Nanobody substitutions against a Methanosphaera DUF2283 domain-containing protein

The nanobody covers a surface of strands and adjoining loops on the DUF2283 domain-containing protein from Methanosphaera, where acidic side chains lie among aliphatic residues and tyrosines. All structures here are computed, and every effect on binding is a judgement drawn from the modelled interface rather than a measurement.

Target sequence: MDKYDYDIDVDAFVLRKSEYNYAYSIDITSEIIIDVDDKKNLIGIEFLDASKVLNVNPEVLVRPKKIIAEIKSRNDGINLIMKFEFDNLIREIDTPISTMFNNNEALIVTE

Starting nanobody: QLQLVESGGGLVQAGGSLRLSCTASGRTRYMGWFRQGPGKEREFVALIRVNSGKTYYADSVKGRFTISRDNAKNTLYLQMNSLKSEDTAVYYCAAGNTLYFLLGEPQYWGKGTRVTVSS

Predicted structure:
Amino acid sequence: MDKYDYDIDVDAFVLRKSEYNYAYSIDITSEIIIDVDDKKNLIGIEFLDASKVLNVNPEVLVRPKKIIAEIKSRNDGINLIMKFEFDNLIREIDTPISTMFNNNEALIVTE
Amino acid sequence: QLQLVESGGGLVQAGGSLRLSCTASGRTRYMGWFRQGPGKEREFVALIRVNSGKTYYADSVKGRFTISRDNAKNTLYLQMNSLKSEDTAVYYCAAGNTLYFLLGEPQYWGKGTRVTVSS
Repeated sequence: MDKYDYDIDVDAFVLRKSEYNYAYSIDITSEIIIDVDDKKNLIGIEFLDASKVLNVNPEVLVRPKKIIAEIKSRNDGINLIMKFEFDNLIREIDTPISTMFNNNEALIVTE
Repeated sequence: QLQLVESGGGLVQAGGSLRLSCTASGRTRYMGWFRQGPGKEREFVALIRVNSGKTYYADSVKGRFTISRDNAKNTLYLQMNSLKSEDTAVYYCAAGNTLYFLLGEPQYWGKGTRVTVSS
């Protein structure tokens, strides 16, 4: 049910839940943005400059094998963890965030 | 309800330049330009993140077009240089608070301004 849309001309993607009752966004980095609904649930992730940030060819982003995005609590804070599986390589993002959300279920997209 | 009003379209010779303007009645996270050429689907041209000023371009216009914004006037610009006949289109100002307008789903659209590039 989670959806992935990549636009090769812009080099950006959206990872989102099928129900997308958007209320506001939180900038995690200049390239990574979390979308939130009015109940403070994580409902999507927007990712700009994707091929450059992940150091891959843009064509690799057209059909990823698997993407997992999740929020994890640690002793010193909260982090957004993203794992990308492509045909011949794996990429990971691990970045701190300033808030927890009411729904911490992972966003998962598979081929 | 946000209103977007484009201006600056017209007839220009190939190799020439033109600047489009879009005045907005309010502020959103993203503003940008799309275009629709004769017999073609609407396509993304350029985007600016309003708060940071970071810009993004379609490959077909990189190096030739520049998006910018005047915060005081709440006005978006598209400077188009080295124009080609394939740039002929109706150009639409668009605005929204999510990146979904890159997928053709911006929350707000202008009426469009026509650009014709002659050889």

Numbering is sequential along each chain and follows no antibody scheme. Every substitution is in the binder and is made on the running best, initially the starting nanobody. In that design, binder R29 and R49 form salt bridges with target D27, and binder K54 pairs with target E31 and D49. The binder loop spanning N97 to L103 rests on target residues including V10, V14, Y20, Y22, E46 and L48.

Step 1. Y100N/L103N is expected to hurt binding. Binder Y100 lies against target V14, R16 and Y20 and hydrogen-bonds to R16, while binder L103 touches target D5. The variant cannot be placed reliably, perhaps because asparagines offer too little nonpolar surface, although the two effects cannot be separated.

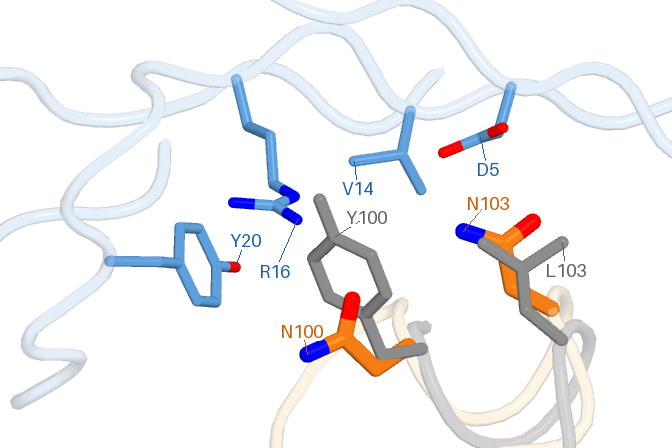
Y100N/L103N is laid onto the earlier design's pose, with old side chains in gray, new ones in orange, and target D5, V14, R16 and Y20 in blue. Dashes in these pictures mark polar contacts in a single prediction; the text goes by what most predictions agree on, which may be fewer bonds.

Step 2. L99Y is also predicted to hurt. Binder L99 sits against target E46 and L48, and with tyrosine there the binding mode becomes uncertain. The site may be too tight for a rigid aromatic ring.

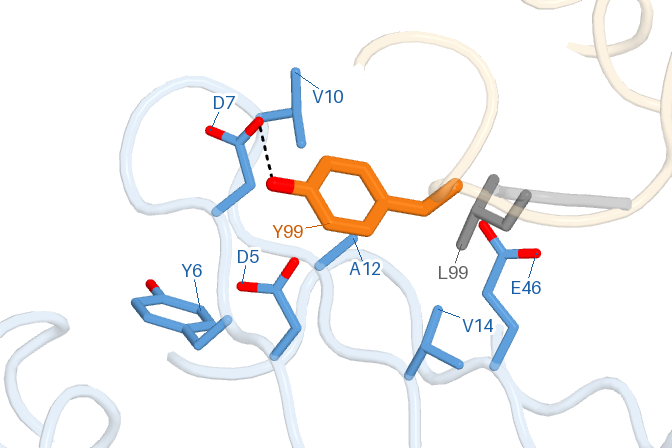
L99Y is shown with target residues including V10, A12, V14 and E46.

Step 3. Y56F/L99V is expected to weaken binding. Both original residues touch target L48, and the substitutions remove a hydroxyl from one and shorten the other. No dependable pose emerges, and either change could be responsible.

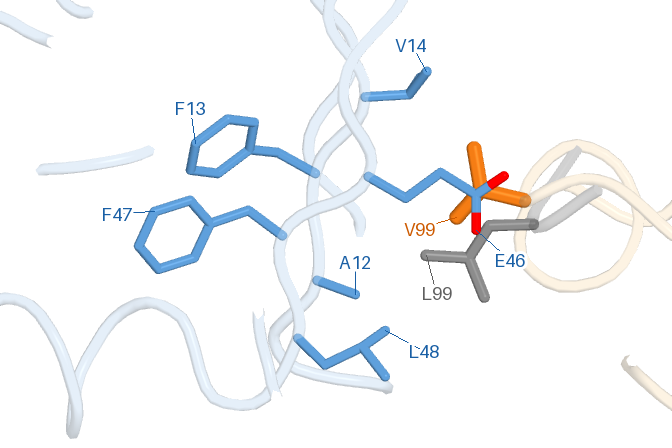
L99V appears among target A12, F13, V14, E46, F47 and L48.

Step 4. L99I is expected to make little difference, so the running best keeps leucine. Isoleucine has the same size and hydrophobic character, which may suit the space beside target E46 and L48. The variant's placement is too uncertain to show whether those contacts survive.

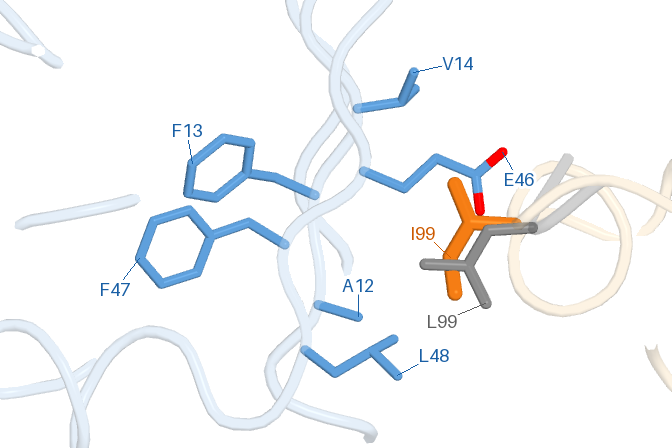
L99I is drawn with target A12, F13, V14, E46, F47 and L48.

Step 5. With Y30M, binding is predicted to suffer. Binder Y30 hydrogen-bonds to target E46, whereas methionine has neither hydroxyl nor ring and leaves the complex poorly defined. This step alone cannot say which feature matters.

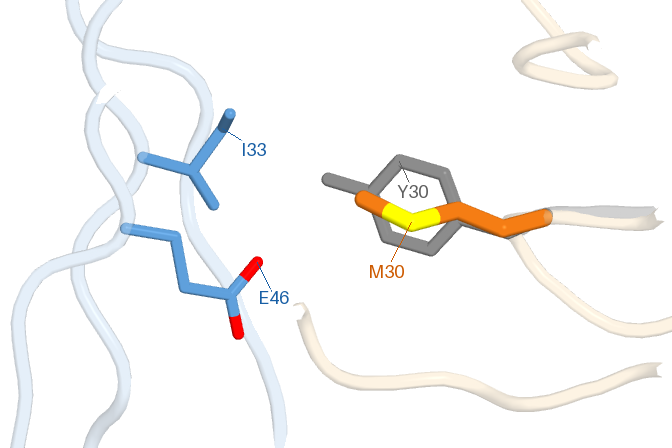
Y30M is shown beside target I33 and E46.

Step 6. L102H is expected to hurt. Binder L102 makes a hydrophobic contact with target V10. The more polar histidine is plausibly a poorer partner for valine, though the variant gives no reliable geometry to confirm this.

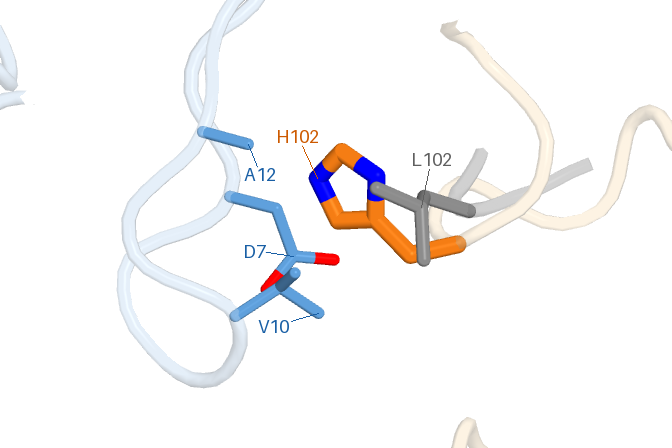
L102H is overlaid on the earlier design's pose near target D7, V10 and A12.

Step 7. N97D is expected to help, and it enters the running best. Binder N97 rests on target Y22 and makes a backbone hydrogen bond to it. The similarly shaped aspartate keeps the packing without that bond, so these contacts do not explain the gain.

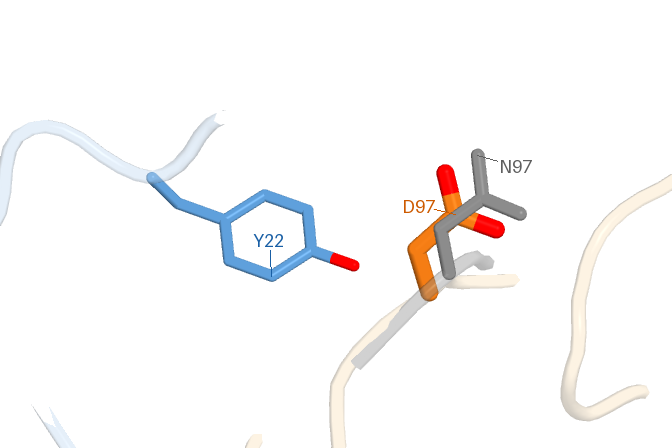
N97D is shown next to target Y22.

Step 8. D97R/Y100D is predicted to hurt badly. Beforehand, binder D97 touches target Y22, and binder Y100 covers target V14 and R16; afterwards the nanobody has no clear placement. The cost could come from reversing the charge at position 97, removing the ring at position 100, or both.

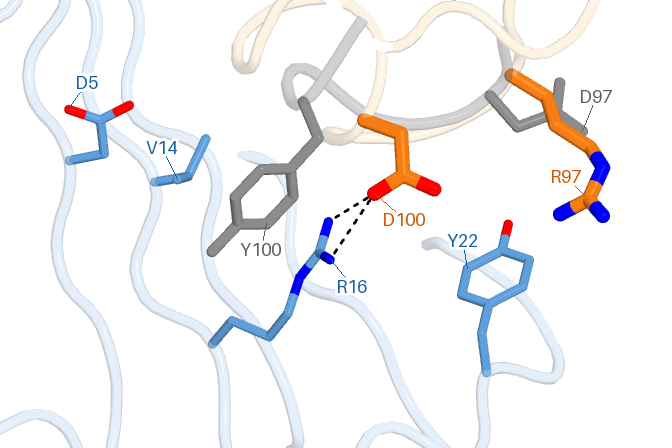
D97R/Y100D appears with target D5, V14, R16 and Y22.

Step 9. For D97M/L99V, a large loss of binding is expected. Methionine replaces the short acidic side chain beside target Y22, and valine has less reach than leucine toward target E46 and L48. The new contacts are unresolved, and although valine also features in step 3, it is never tested alone.

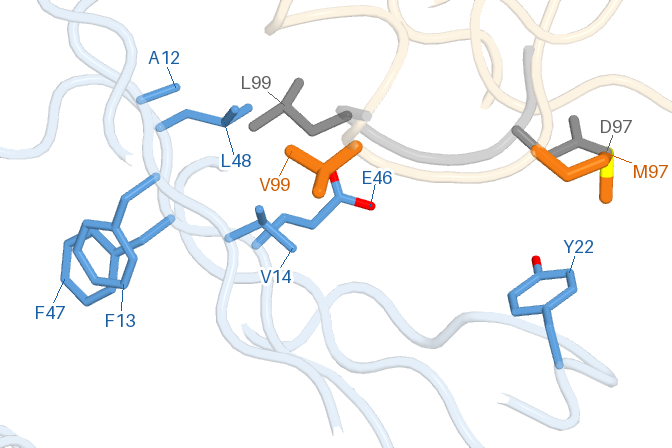
D97M/L99V is drawn with target residues including V14, Y22, E46 and L48.

Step 10. R29L is expected to hurt severely. Binder R29 lies against target S25 and forms a salt bridge with target D27, whereas the leucine variant finds no convincing pose. A positive charge probably matters on this acidic part of the surface.

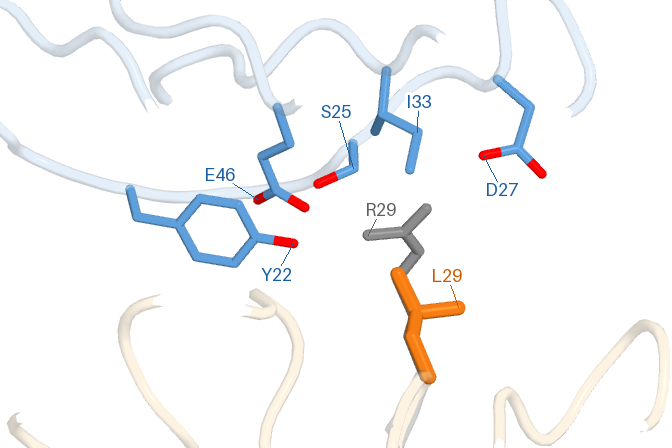
R29L is laid onto the earlier design's pose beside target Y22, S25, D27, I33 and E46.

Step 11. T98F/L99D carries a heavy predicted penalty. Binder T98 touches target Y22, while binder L99 contacts target E46 and L48 and makes a backbone hydrogen bond to E46. The variant's pose is uncertain. Aspartate could repel target E46 and sacrifice nonpolar packing, but the bulk of phenylalanine may contribute too.

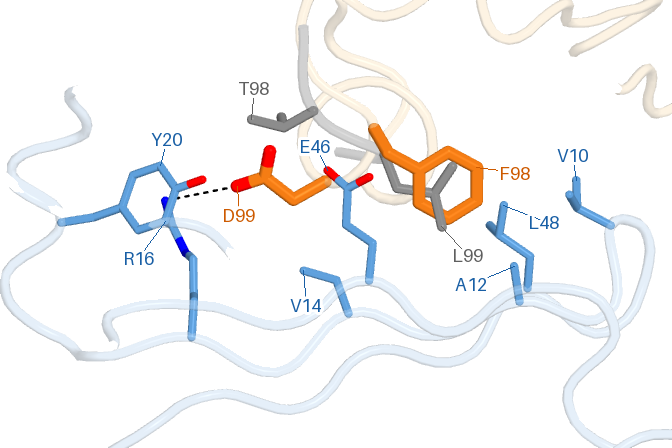
T98F/L99D is shown with target residues including V14, Y20, E46 and L48.

Step 12. R49K is expected to help greatly and is carried forward. Like the arginine it replaces, lysine hydrogen-bonds to the backbone of target S30 and lies against target L48. Elsewhere, binder R29 gains a hydrogen bond to target S25, binder T98 gains packing and a hydrogen bond with target Y20, and binder L103 leaves target D5. The slimmer cation may let the rest of the interface settle more closely.

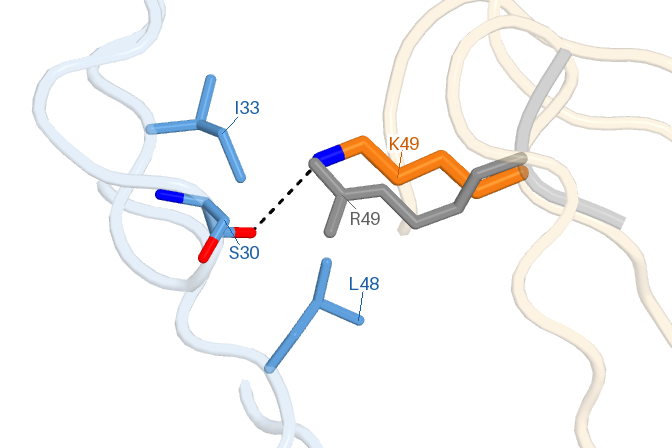
R49K appears beside target S30, I33 and L48.

Step 13. Y30R is predicted to hurt substantially. Binder Y30 both rests against target E46 and hydrogen-bonds to it. Arginine could in principle pair with that glutamate, yet no well-defined complex results, suggesting that ring shape matters more here than complementary charge.

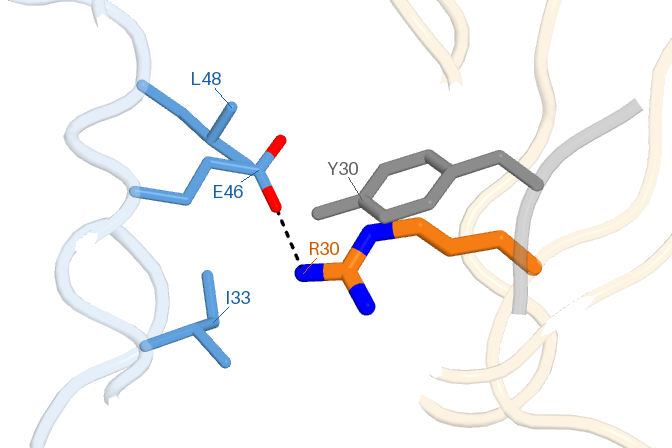
Y30R is drawn with target I33, E46 and L48.

Step 14. Y30F/Y56V is expected to help, and both substitutions join the running best. Binder F30 gives up the hydrogen bond and only grazes target I33, E46 and L48. Binder V56 keeps tyrosine's contact with target V10 but not with target L48, which also loses binder K49 and gains binder K54. Binder F44 leaves target D9. Neither substitution can be credited alone, but the hydroxyl at position 30 appears dispensable in this setting.

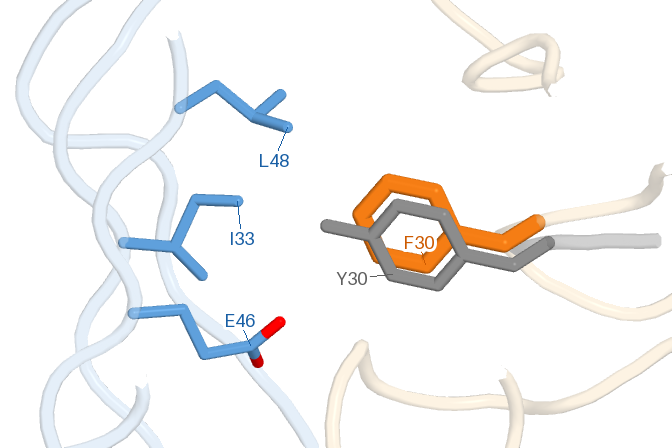
Y30F is shown near target I33, E46 and L48.

Step 15. R29S/F101M is expected to hurt. Binder R29 hydrogen-bonds to target S25 and now forms salt bridges with target D27 and E46, while serine makes no consistent contact. Binder M101 lies against target Y20 and Y22, as phenylalanine does. Losing the arginine is a plausible cause, in line with step 10, although the pair is not separated.

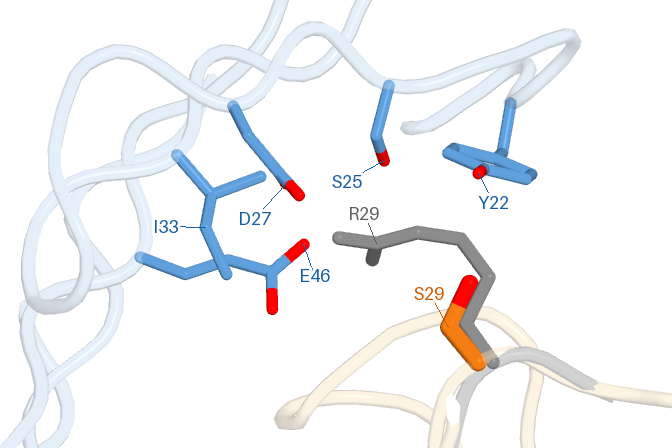
R29S appears with target Y22, S25, D27, I33 and E46.

Step 16. Y100I lowers the predicted binding. Isoleucine still reaches target V14, R16 and Y20, but neighbouring binder T98 loses its hydrogen bond to target Y20. The broad tyrosine ring may help hold this part of the loop in position.

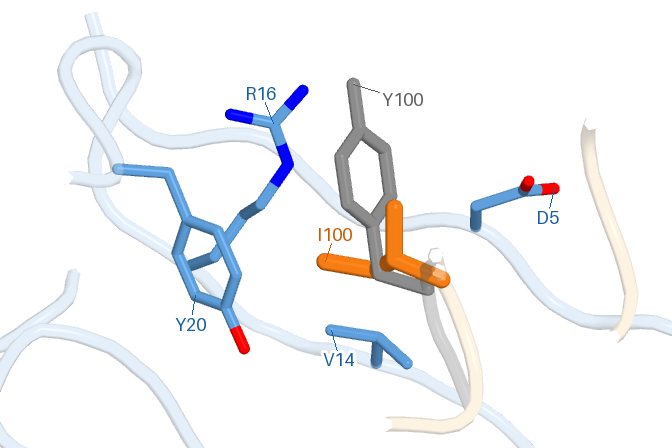
Y100I is drawn among target D5, V14, R16 and Y20.

Step 17. F30Y/L99D is expected to hurt markedly, leaving the running best unchanged. It restores the hydroxyl at binder position 30 and puts a carboxylate where leucine meets target E46 and L48. The complex cannot be modelled with confidence. As in step 11, repulsion from target E46 is a reasonable inference, but aspartate is again not the only change.

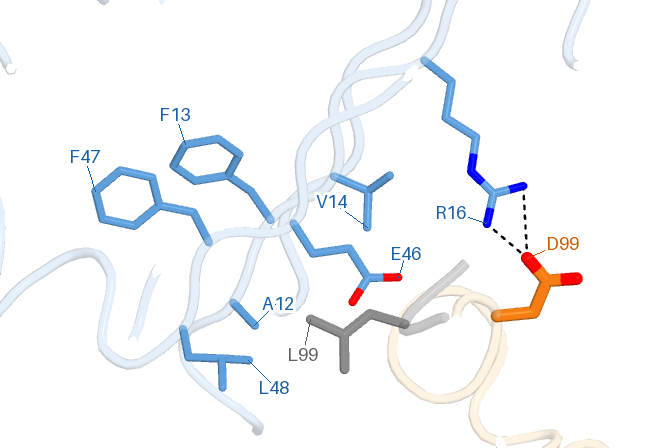
L99D is shown with target residues including A12, V14, E46 and L48.

The overall best design carries Y30F/R49K/Y56V/N97D. Its interface is modelled with confidence, and it is predicted to bind far better than the starting nanobody.

Final nanobody: QLQLVESGGGLVQAGGSLRLSCTASGRTRFMGWFRQGPGKEREFVALIKVNSGKTVYADSVKGRFTISRDNAKNTLYLQMNSLKSEDTAVYYCAAGDTLYFLLGEPQYWGKGTRVTVSS

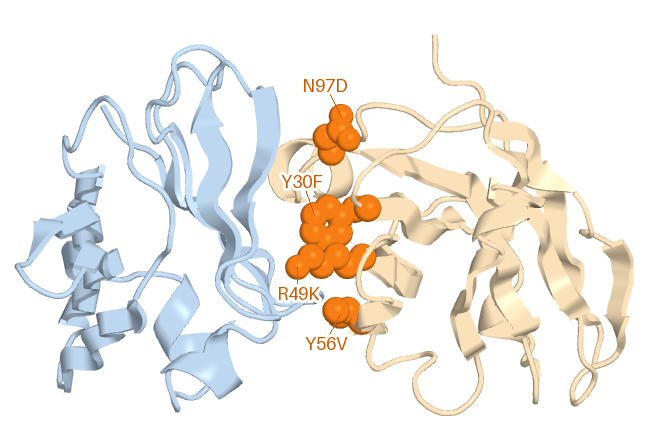
The whole final complex has the target in pale blue, the binder in pale orange and the side chains that differ from the start as orange spheres.

The predictions favor a binder that meets this target's acidic residues with well-placed positive charges. Arginine at binder position 29 pairs with target D27 and E46 and hydrogen-bonds to target S25. Lysine is strongly preferred to arginine at binder position 49, where in the final model it pairs with target D27 and touches target I33. Binder K54, never varied, pairs with target D49.

They also favor close packing by the binder loop: leucine or the equally sized isoleucine at position 99 near target E46 and L48, tyrosine at 100 over target V14, R16 and Y20, and aspartate at 97 beside target Y22. Binder T98 and F101 cover target Y20 and Y22, and binder F44, V56 and L103 gather around target V10. Binder position 30 does best with an aromatic ring, and phenylalanine there is favored together with valine at 56.

On the same predictions, the binder changes to avoid are removing the charge at 29, methionine or arginine at 30, tyrosine at 99, a smaller nonaromatic residue at 100 and histidine at 102. Valine and aspartate at 99 also look unfavorable, though that evidence comes only from paired substitutions.